# A nanobody against a Pseudomonas antitoxin

The target, a Pseudomonas antitoxin: MNSPLFSSVVAYAQQCERQLAEILHLRPNLDRKQVSAWVDEQSHARADSDPLQLLRLINAKVRSGKRLPWE

The starting nanobody, numbered sequentially: QVQLVESGGGSVQAGGSLRLSCAASGYLFILQPFGWFRQAPGKEREGVAALSLVRASTYYADSVKGRFTVSLDNAKNTVYLQMNSLKPEDTALYYCAAIWLDSGDALRPSSYDYWGQGTQVTVSA

In silico complex, binder last:
């Protein structure tokens, strides 16, 4: 059951959680469900979209003080 | 868009085994922890088993430890509950549930955002 694929899944989940935690730390009033809804929507709209990359994009906007895509 | 669909419930005799499935219609890797819950008539919904990808851990209620196993098939976006050595007191409606990237208490029902419709498990003496 503990294959290399399972280990990479755990690492991916941890990276996603870290991105979200950083986003919410910098913007504590941000609704995490709004973030998840936007990420889910973008993942369906673009074939090359990846949830981790989308979270990194949001994190970059928060760090630079820019508006988020839904603001 | 996130949907959780349970299957695999049914009737079995005490001592038997059953495997429940929960198929997720989203990115399973960000819907965690993933939990199995149950509710018997006249009782409150209780946590049975959970899997946290972020913590790389599984969690079990004391009443099912050693008998139930939660597992993940990430290729199928499906979480399983293998139930062995079933007892009449395991009779309940079983639900799968998930949280969007939260690290709260994995066995507490109030922590969970997404819920399936439930699948009935009946264990006869």
């Amino acid at each position: 059951m503990n294959s290399p694929l399972f280990s990479s899944v755990v690492a991916y989940a941890q990276q996603c959680e870290r991105q979200l935690a950083e986003i919410l730390h910098l913007r504590p009033n941000l609704d995490r469900k709004q973030v998840s809804a936007w990420v889910d929507e973008q993942s369906h709209a673009r074939a090359d979209s990846d949830p981790l990359q989308l979270l990194r994009l949001i994190n970059a906007k928060v760090r630079s003080g820019k508006r988020l895509p839904w603001e | 868009q996130v949907q959780l669909v349970e299957s695999g419930g049914g009737s079995v005799q005490a001592g038997g085994s059953l495997r429940l499935s929960c198929a997720a219609s989203g990115y399973l890797f960000i819907l965690q922890p993933f939990g199995w819950f149950r509710q018997a008539p006249g009782k409150e919904r209780e946590g049975v088993a959970a899997l946290s990808l972020v913590r790389a851990s599984t969690y079990y209620a004391d009443s099912v430890k050693g008998r139930f196993t939660v597992s993940l098939d990430n290729a199928k976006n499906t979480v399983y509950l293998q139930m062995n050595s079933l007892k009449p007191e395991d009779t309940a409606l079983y639900y799968c549930a998930a949280i969007w990237l939260d690290s709260g208490d994995a066995l507490r029902p109030s922590s969970y955002d997404y819920w399936g419709q439930g699948t009935q498990v009946t264990v006869s003496a």

All structures and binding effects described here were inferred by computation, and none was observed experimentally.

## The starting loops

The first candidate changed V to M at position 54, L to A at 101 and Y to F at 114, and predicted affinity fell. Binder V54 had rested on target A13, Q14 and E17, and binder L101 on target C16, E17 and L20. Alanine probably could not fill leucine's space, but the candidate had no reliable pose to check.

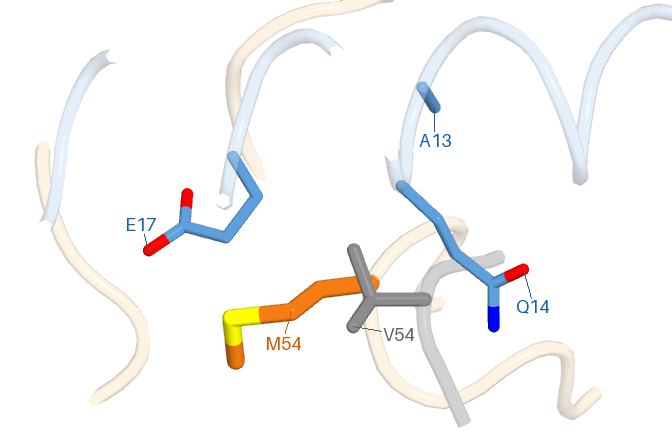
V to M at position 54 near target A13, Q14 and E17, with the old side chain gray, the new orange and the target blue. In every panel, a dashed line is a polar contact in that particular model; the discussion ignores those that don't recur across predictions.

Changing Y to L at position 27, A to V at 56 and L to R at 101 presumably made the binder inferior to the running best. Binder Y27 had lain against target S43 and P51. Arginine may have suited the partly nonpolar site at target C16 and L20 poorly, though the pose was uncertain.

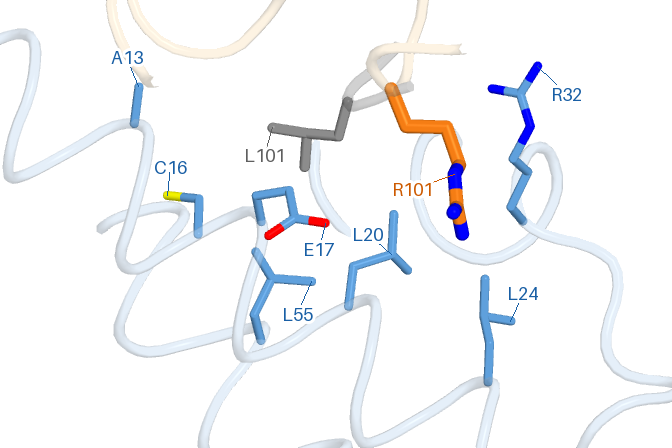
L to R at position 101, laid onto the earlier pose near target C16, E17, L20 and R32.

With D to N at position 113, the binder was expected to associate less readily than the running best. Binder D113 had formed salt bridges with target R32 and K33. No dependable pose emerged, but losing the negative charge was the likely cost.

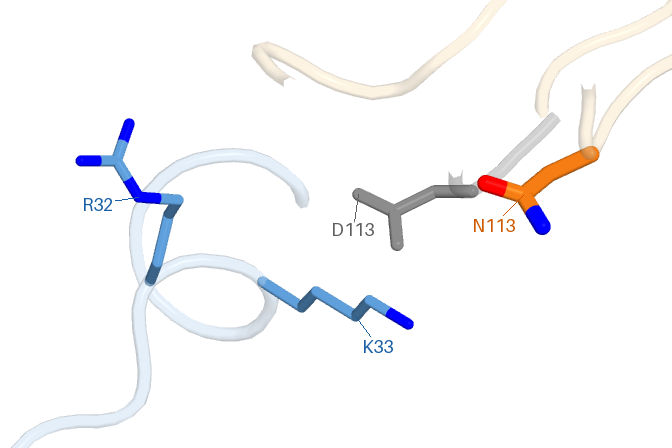
D to N at position 113 near target R32 and K33.

The candidate with W to F at position 100 roughly kept its predicted affinity, and the starting design remained the running best. Binder W100 had packed against target L20, V35 and S36, its backbone hydrogen-bonded to R32. The smaller ring could not be placed with confidence.

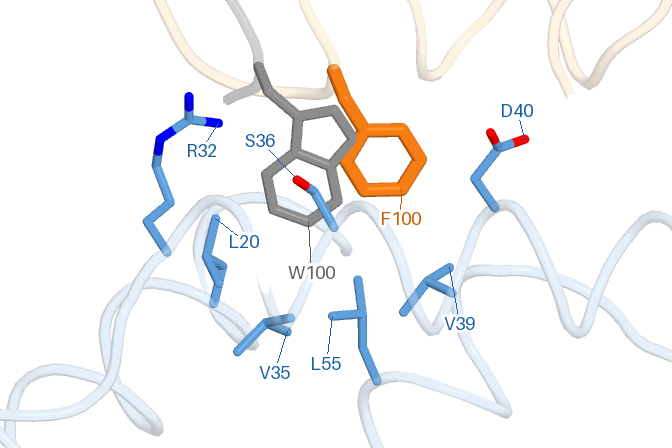
W to F at position 100 near target L20, R32, V35 and S36.

## The CDR1 loop

With G to L at position 26, L to N at 28 and Q to Y at 32, predicted affinity rose sharply, and this candidate became the running best. None of these positions had held a steady contact. Now binder N28 hydrogen-bonded to target D40 and S43, and binder Y32 to D40, while binder L26 stayed unengaged. The pose shifted, taking binder Y27 from target P51 to D40 and H44. The amide and hydroxyl plausibly gave the target's carboxylate the donors it favored.

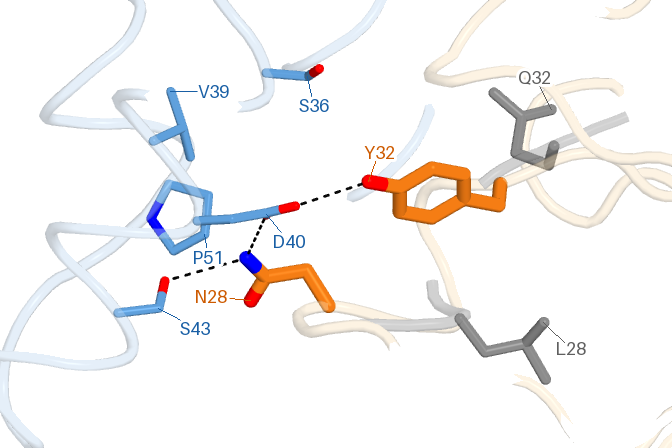
L to N at position 28 and Q to Y at 32 near target D40 and S43, with the old binder laid onto the new pose.

Changing N to I at position 28 presumably left the binder far inferior to the running best. Isoleucine, unable to hydrogen-bond through its side chain, made no steady contact, and binder Y27 and Y32 also let go of target D40. This lone change suggested that N28 anchored the surrounding loop.

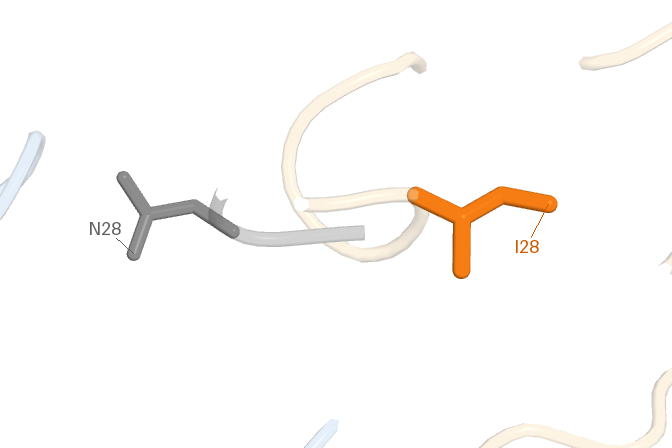
N to I at position 28, with the old binder laid onto the new pose and no target residue close enough to draw.

## CDR2 and the neighboring loops

The candidate with V to T at position 54 was modelled to associate less readily. Binder V54 had contacted target A13 and E17, with a backbone hydrogen bond to Q14. The more polar threonine lay against target V10 and Q14 without that bond. Binder N28 also lost its bond to target D40, so the disturbance seemed to spread.

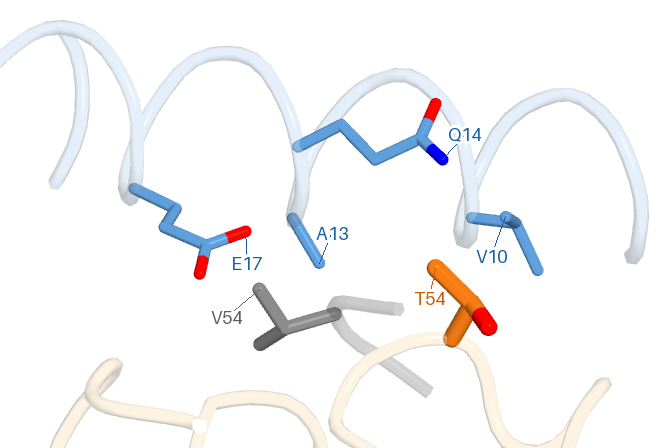
V to T at position 54 near target V10, A13, Q14 and E17.

The candidate with Y to L at position 27, A to E at 56 and L to F at 101 lost much predicted affinity. Binder L27 still touched target H44, but lacked tyrosine's hydrogen bond to it and its contact with D40. Binder E56 put a charge against nonpolar target V10, while binder F101 kept leucine's partners. Any of these changes could have contributed.

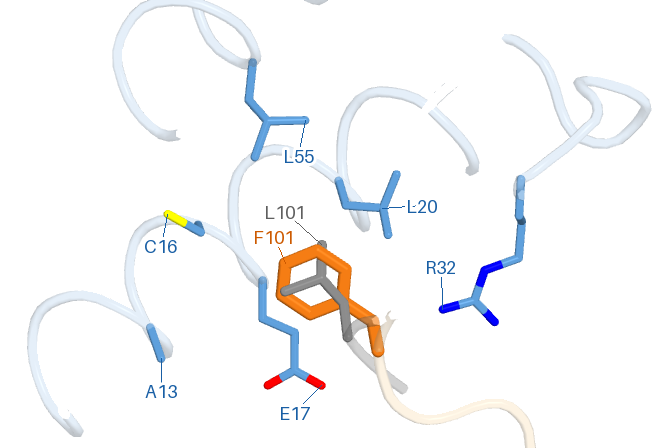
L to F at position 101 near target C16, E17 and L20.

## CDR1 and CDR3

With Y to F at position 27, I to V at 30 and L to Y at 31, predicted affinity dropped steeply. No trustworthy pose remained. Phenylalanine lacked the hydroxyl that probably bonded to target H44, and tyrosine may have crowded binder L31's site among target Y12, A13, C16 and P51.

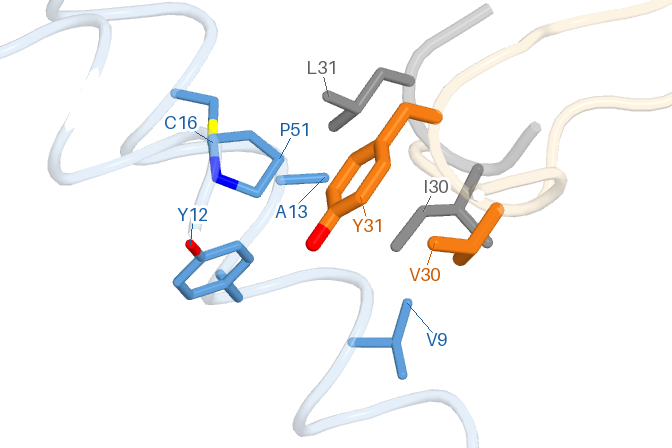
L to Y at position 31 and I to V at 30 near target V9, Y12, A13, C16 and P51.

Changing N to L at position 28, I to A at 99 and D to R at 102 presumably made the binder far inferior. Binder L28 touched target P51 instead of bonding to D40 and S43, and binder Y32 again lost D40. Binder A99 gave up a marginal contact with target R32. Position 102 traded one like-charge neighbor, target E17, for another, R32.

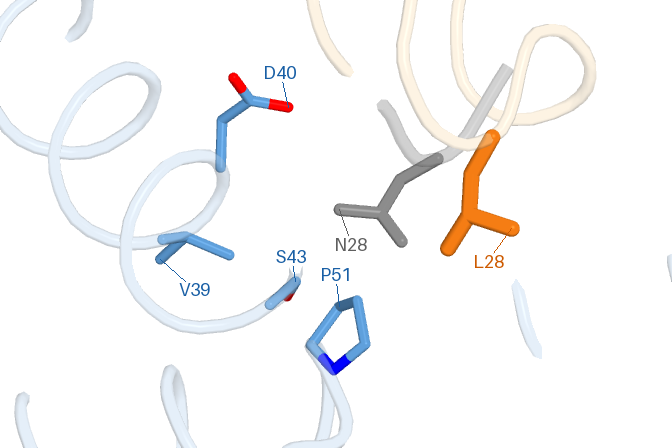
N to L at position 28 near target V39, D40, S43 and P51.

With N to F at position 28, L to V at 101 and Y to F at 114, the binder was expected to associate much less readily. The pose was unresolved, but the result fitted the earlier nonpolar replacements of N28. Valine also shortened binder L101, and binder Y114, which had lain against target K33, lost its hydroxyl.

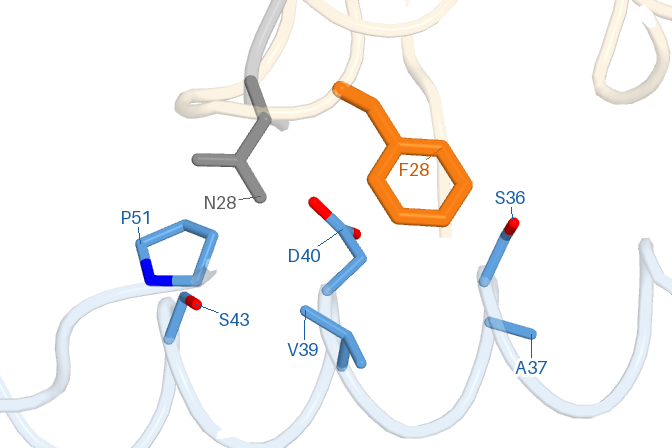
N to F at position 28 near target D40, S43 and P51.

The candidate with I to M at position 30, W to Q at 100 and D to Q at 102 lost predicted affinity. Binder M30 kept target V9 and Y12. Binder Q100 hydrogen-bonded to target S36 and D40, and binder Q102 to target R32, but tryptophan's packing against target L20, V35 and V39 was gone. The new bonds apparently did not repay that loss.

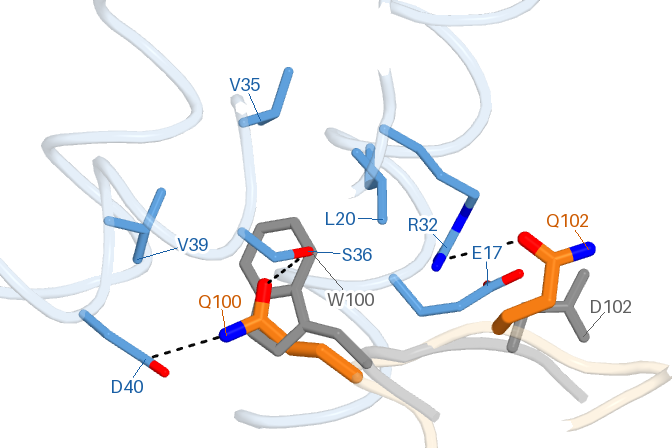
W to Q at position 100 and D to Q at 102 near target L20, R32, S36 and D40.

With I to L at position 30, L to I at 31 and Y to N at 114, predicted affinity fell a long way, and no convincing pose was found. Branching nearer the backbone may have spoiled binder L31's fit, and asparagine offered target K33 less surface than tyrosine had.

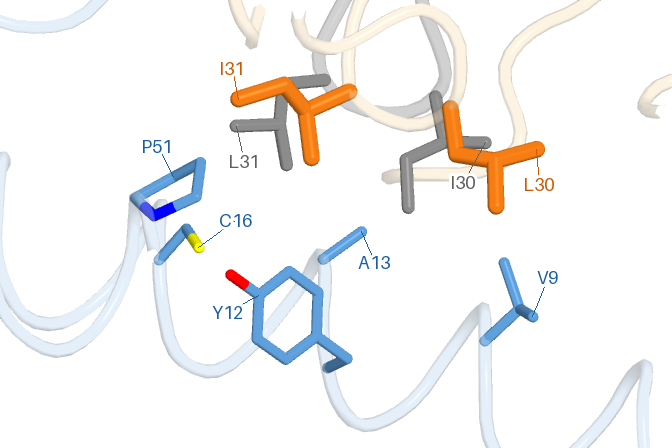
L to I at position 31 and I to L at 30 near target V9, Y12, A13, C16 and P51.

Changing W to F at position 100, now with the altered CDR1, presumably made the binder superior, and it became the running best. Binder F100 packed against target L20, S36 and L55. Binder I99 settled onto target R32, and binder Y114 gained a hydrogen bond to target S36. This change had earlier been neutral, so the smaller ring's advantage seemed to depend on the shifted pose.

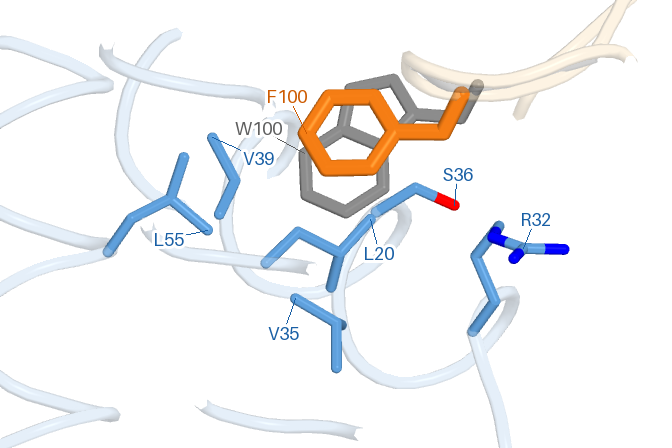
W to F at position 100 near target L20, S36, V39 and L55.

## CDR2 and the flanks of CDR3

With A to G at position 56, I to A at 99 and S to G at 110, the binder was modelled to associate far less readily. Binder G56 lost target V10, binder A99 only grazed target R32, and position 110 stayed out of contact. Binder V54's backbone bond to target Q14 also disappeared. These losses could not be weighed separately here.

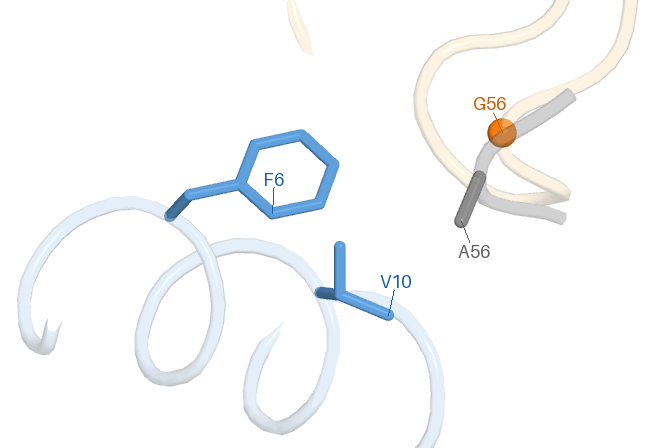
A to G at position 56 near target F6 and V10.

The candidate with D to G at position 105 roughly kept its predicted affinity and was not carried forward. Neither residue made steady contact with the target, which probably explained the indifference.

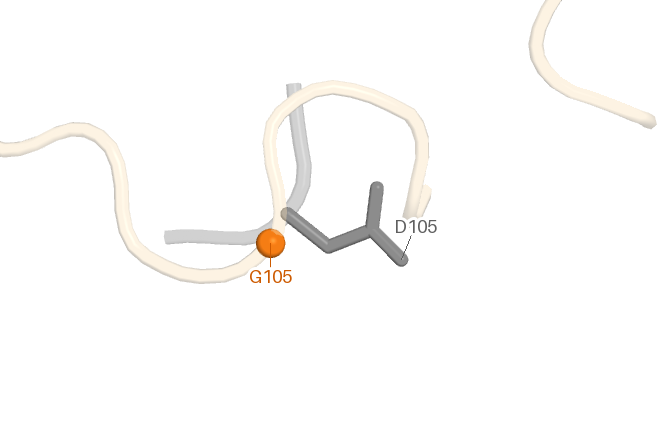
D to G at position 105, with no target residue close enough to draw.

With I to L at position 30, R to L at 55 and A to G at 56, predicted affinity rose, giving a new running best. Binder L30 kept target V9, binder L55 brushed target Q14, and binder G56 skimmed V10 and Q14. Elsewhere, binder L53 gained target V10, while binder L101's backbone and D102 engaged target R32. The gain may have come from this resettling, with no single change identifiable as its cause.

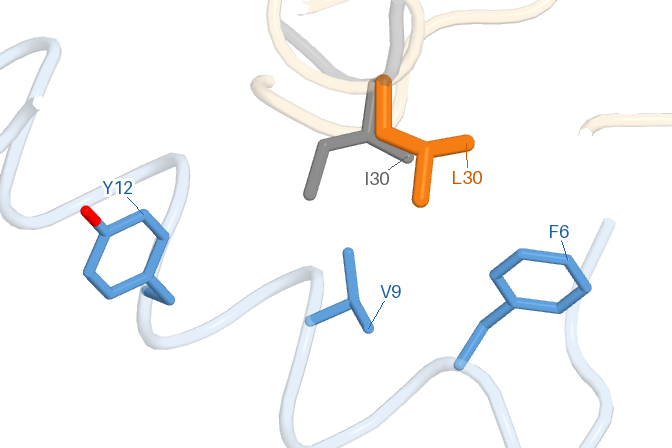
I to L at position 30 near target F6, V9 and Y12.

Changing I to A at position 99 presumably made the binder far inferior, and left no reliable pose. Binder I99 had packed against target R32. Every candidate with alanine here fared much worse, even when that contact had been marginal, so isoleucine may also have braced CDR3.

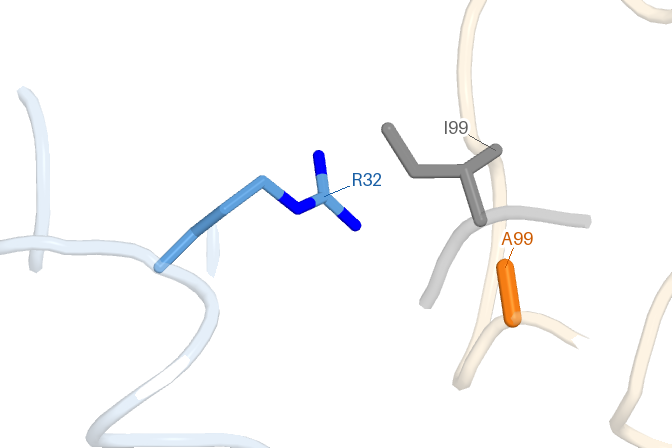
I to A at position 99 near target R32.

## What the target wants

The best design overall carried L26, N28, L30, Y32, L55, G56 and F100, and its predicted binding far exceeded that of the start.

Its sequence: QVQLVESGGGSVQAGGSLRLSCAASLYNFLLYPFGWFRQAPGKEREGVAALSLVLGSTYYADSVKGRFTVSLDNAKNTVYLQMNSLKPEDTALYYCAAIFLDSGDALRPSSYDYWGQGTQVTVSA

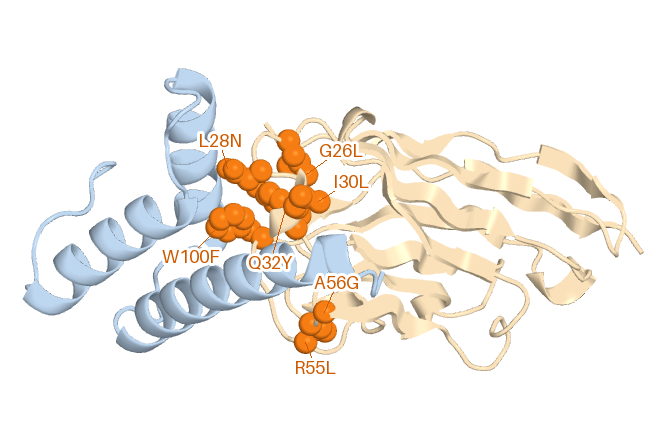
The whole final complex, with the target pale blue, the binder pale orange and side chains that differ from the start as orange spheres.

The predictions favored hydrogen-bonding side chains in CDR1: binder N28 and Y32 facing target D40, with N28 also reaching S43, and binder Y27 at target H44. They favored aliphatic residues along the target's V9 to L20 stretch, namely binder L30, L31, V54 and L101, although only V54 was tested alone.

Around target L20, S36 and V39, they preferred phenylalanine at binder position 100. Near target R32 and K33, they favored binder I99 for bulk and D113 for charge, the latter tested only in the starting design. In the final model, binder D102 formed a salt bridge with target R32, and binder Y114 a hydrogen bond with target S36.

The predictions argued against nonpolar residues at binder position 28, alanine at 99, threonine at 54 and, less directly, a polar residue at 100.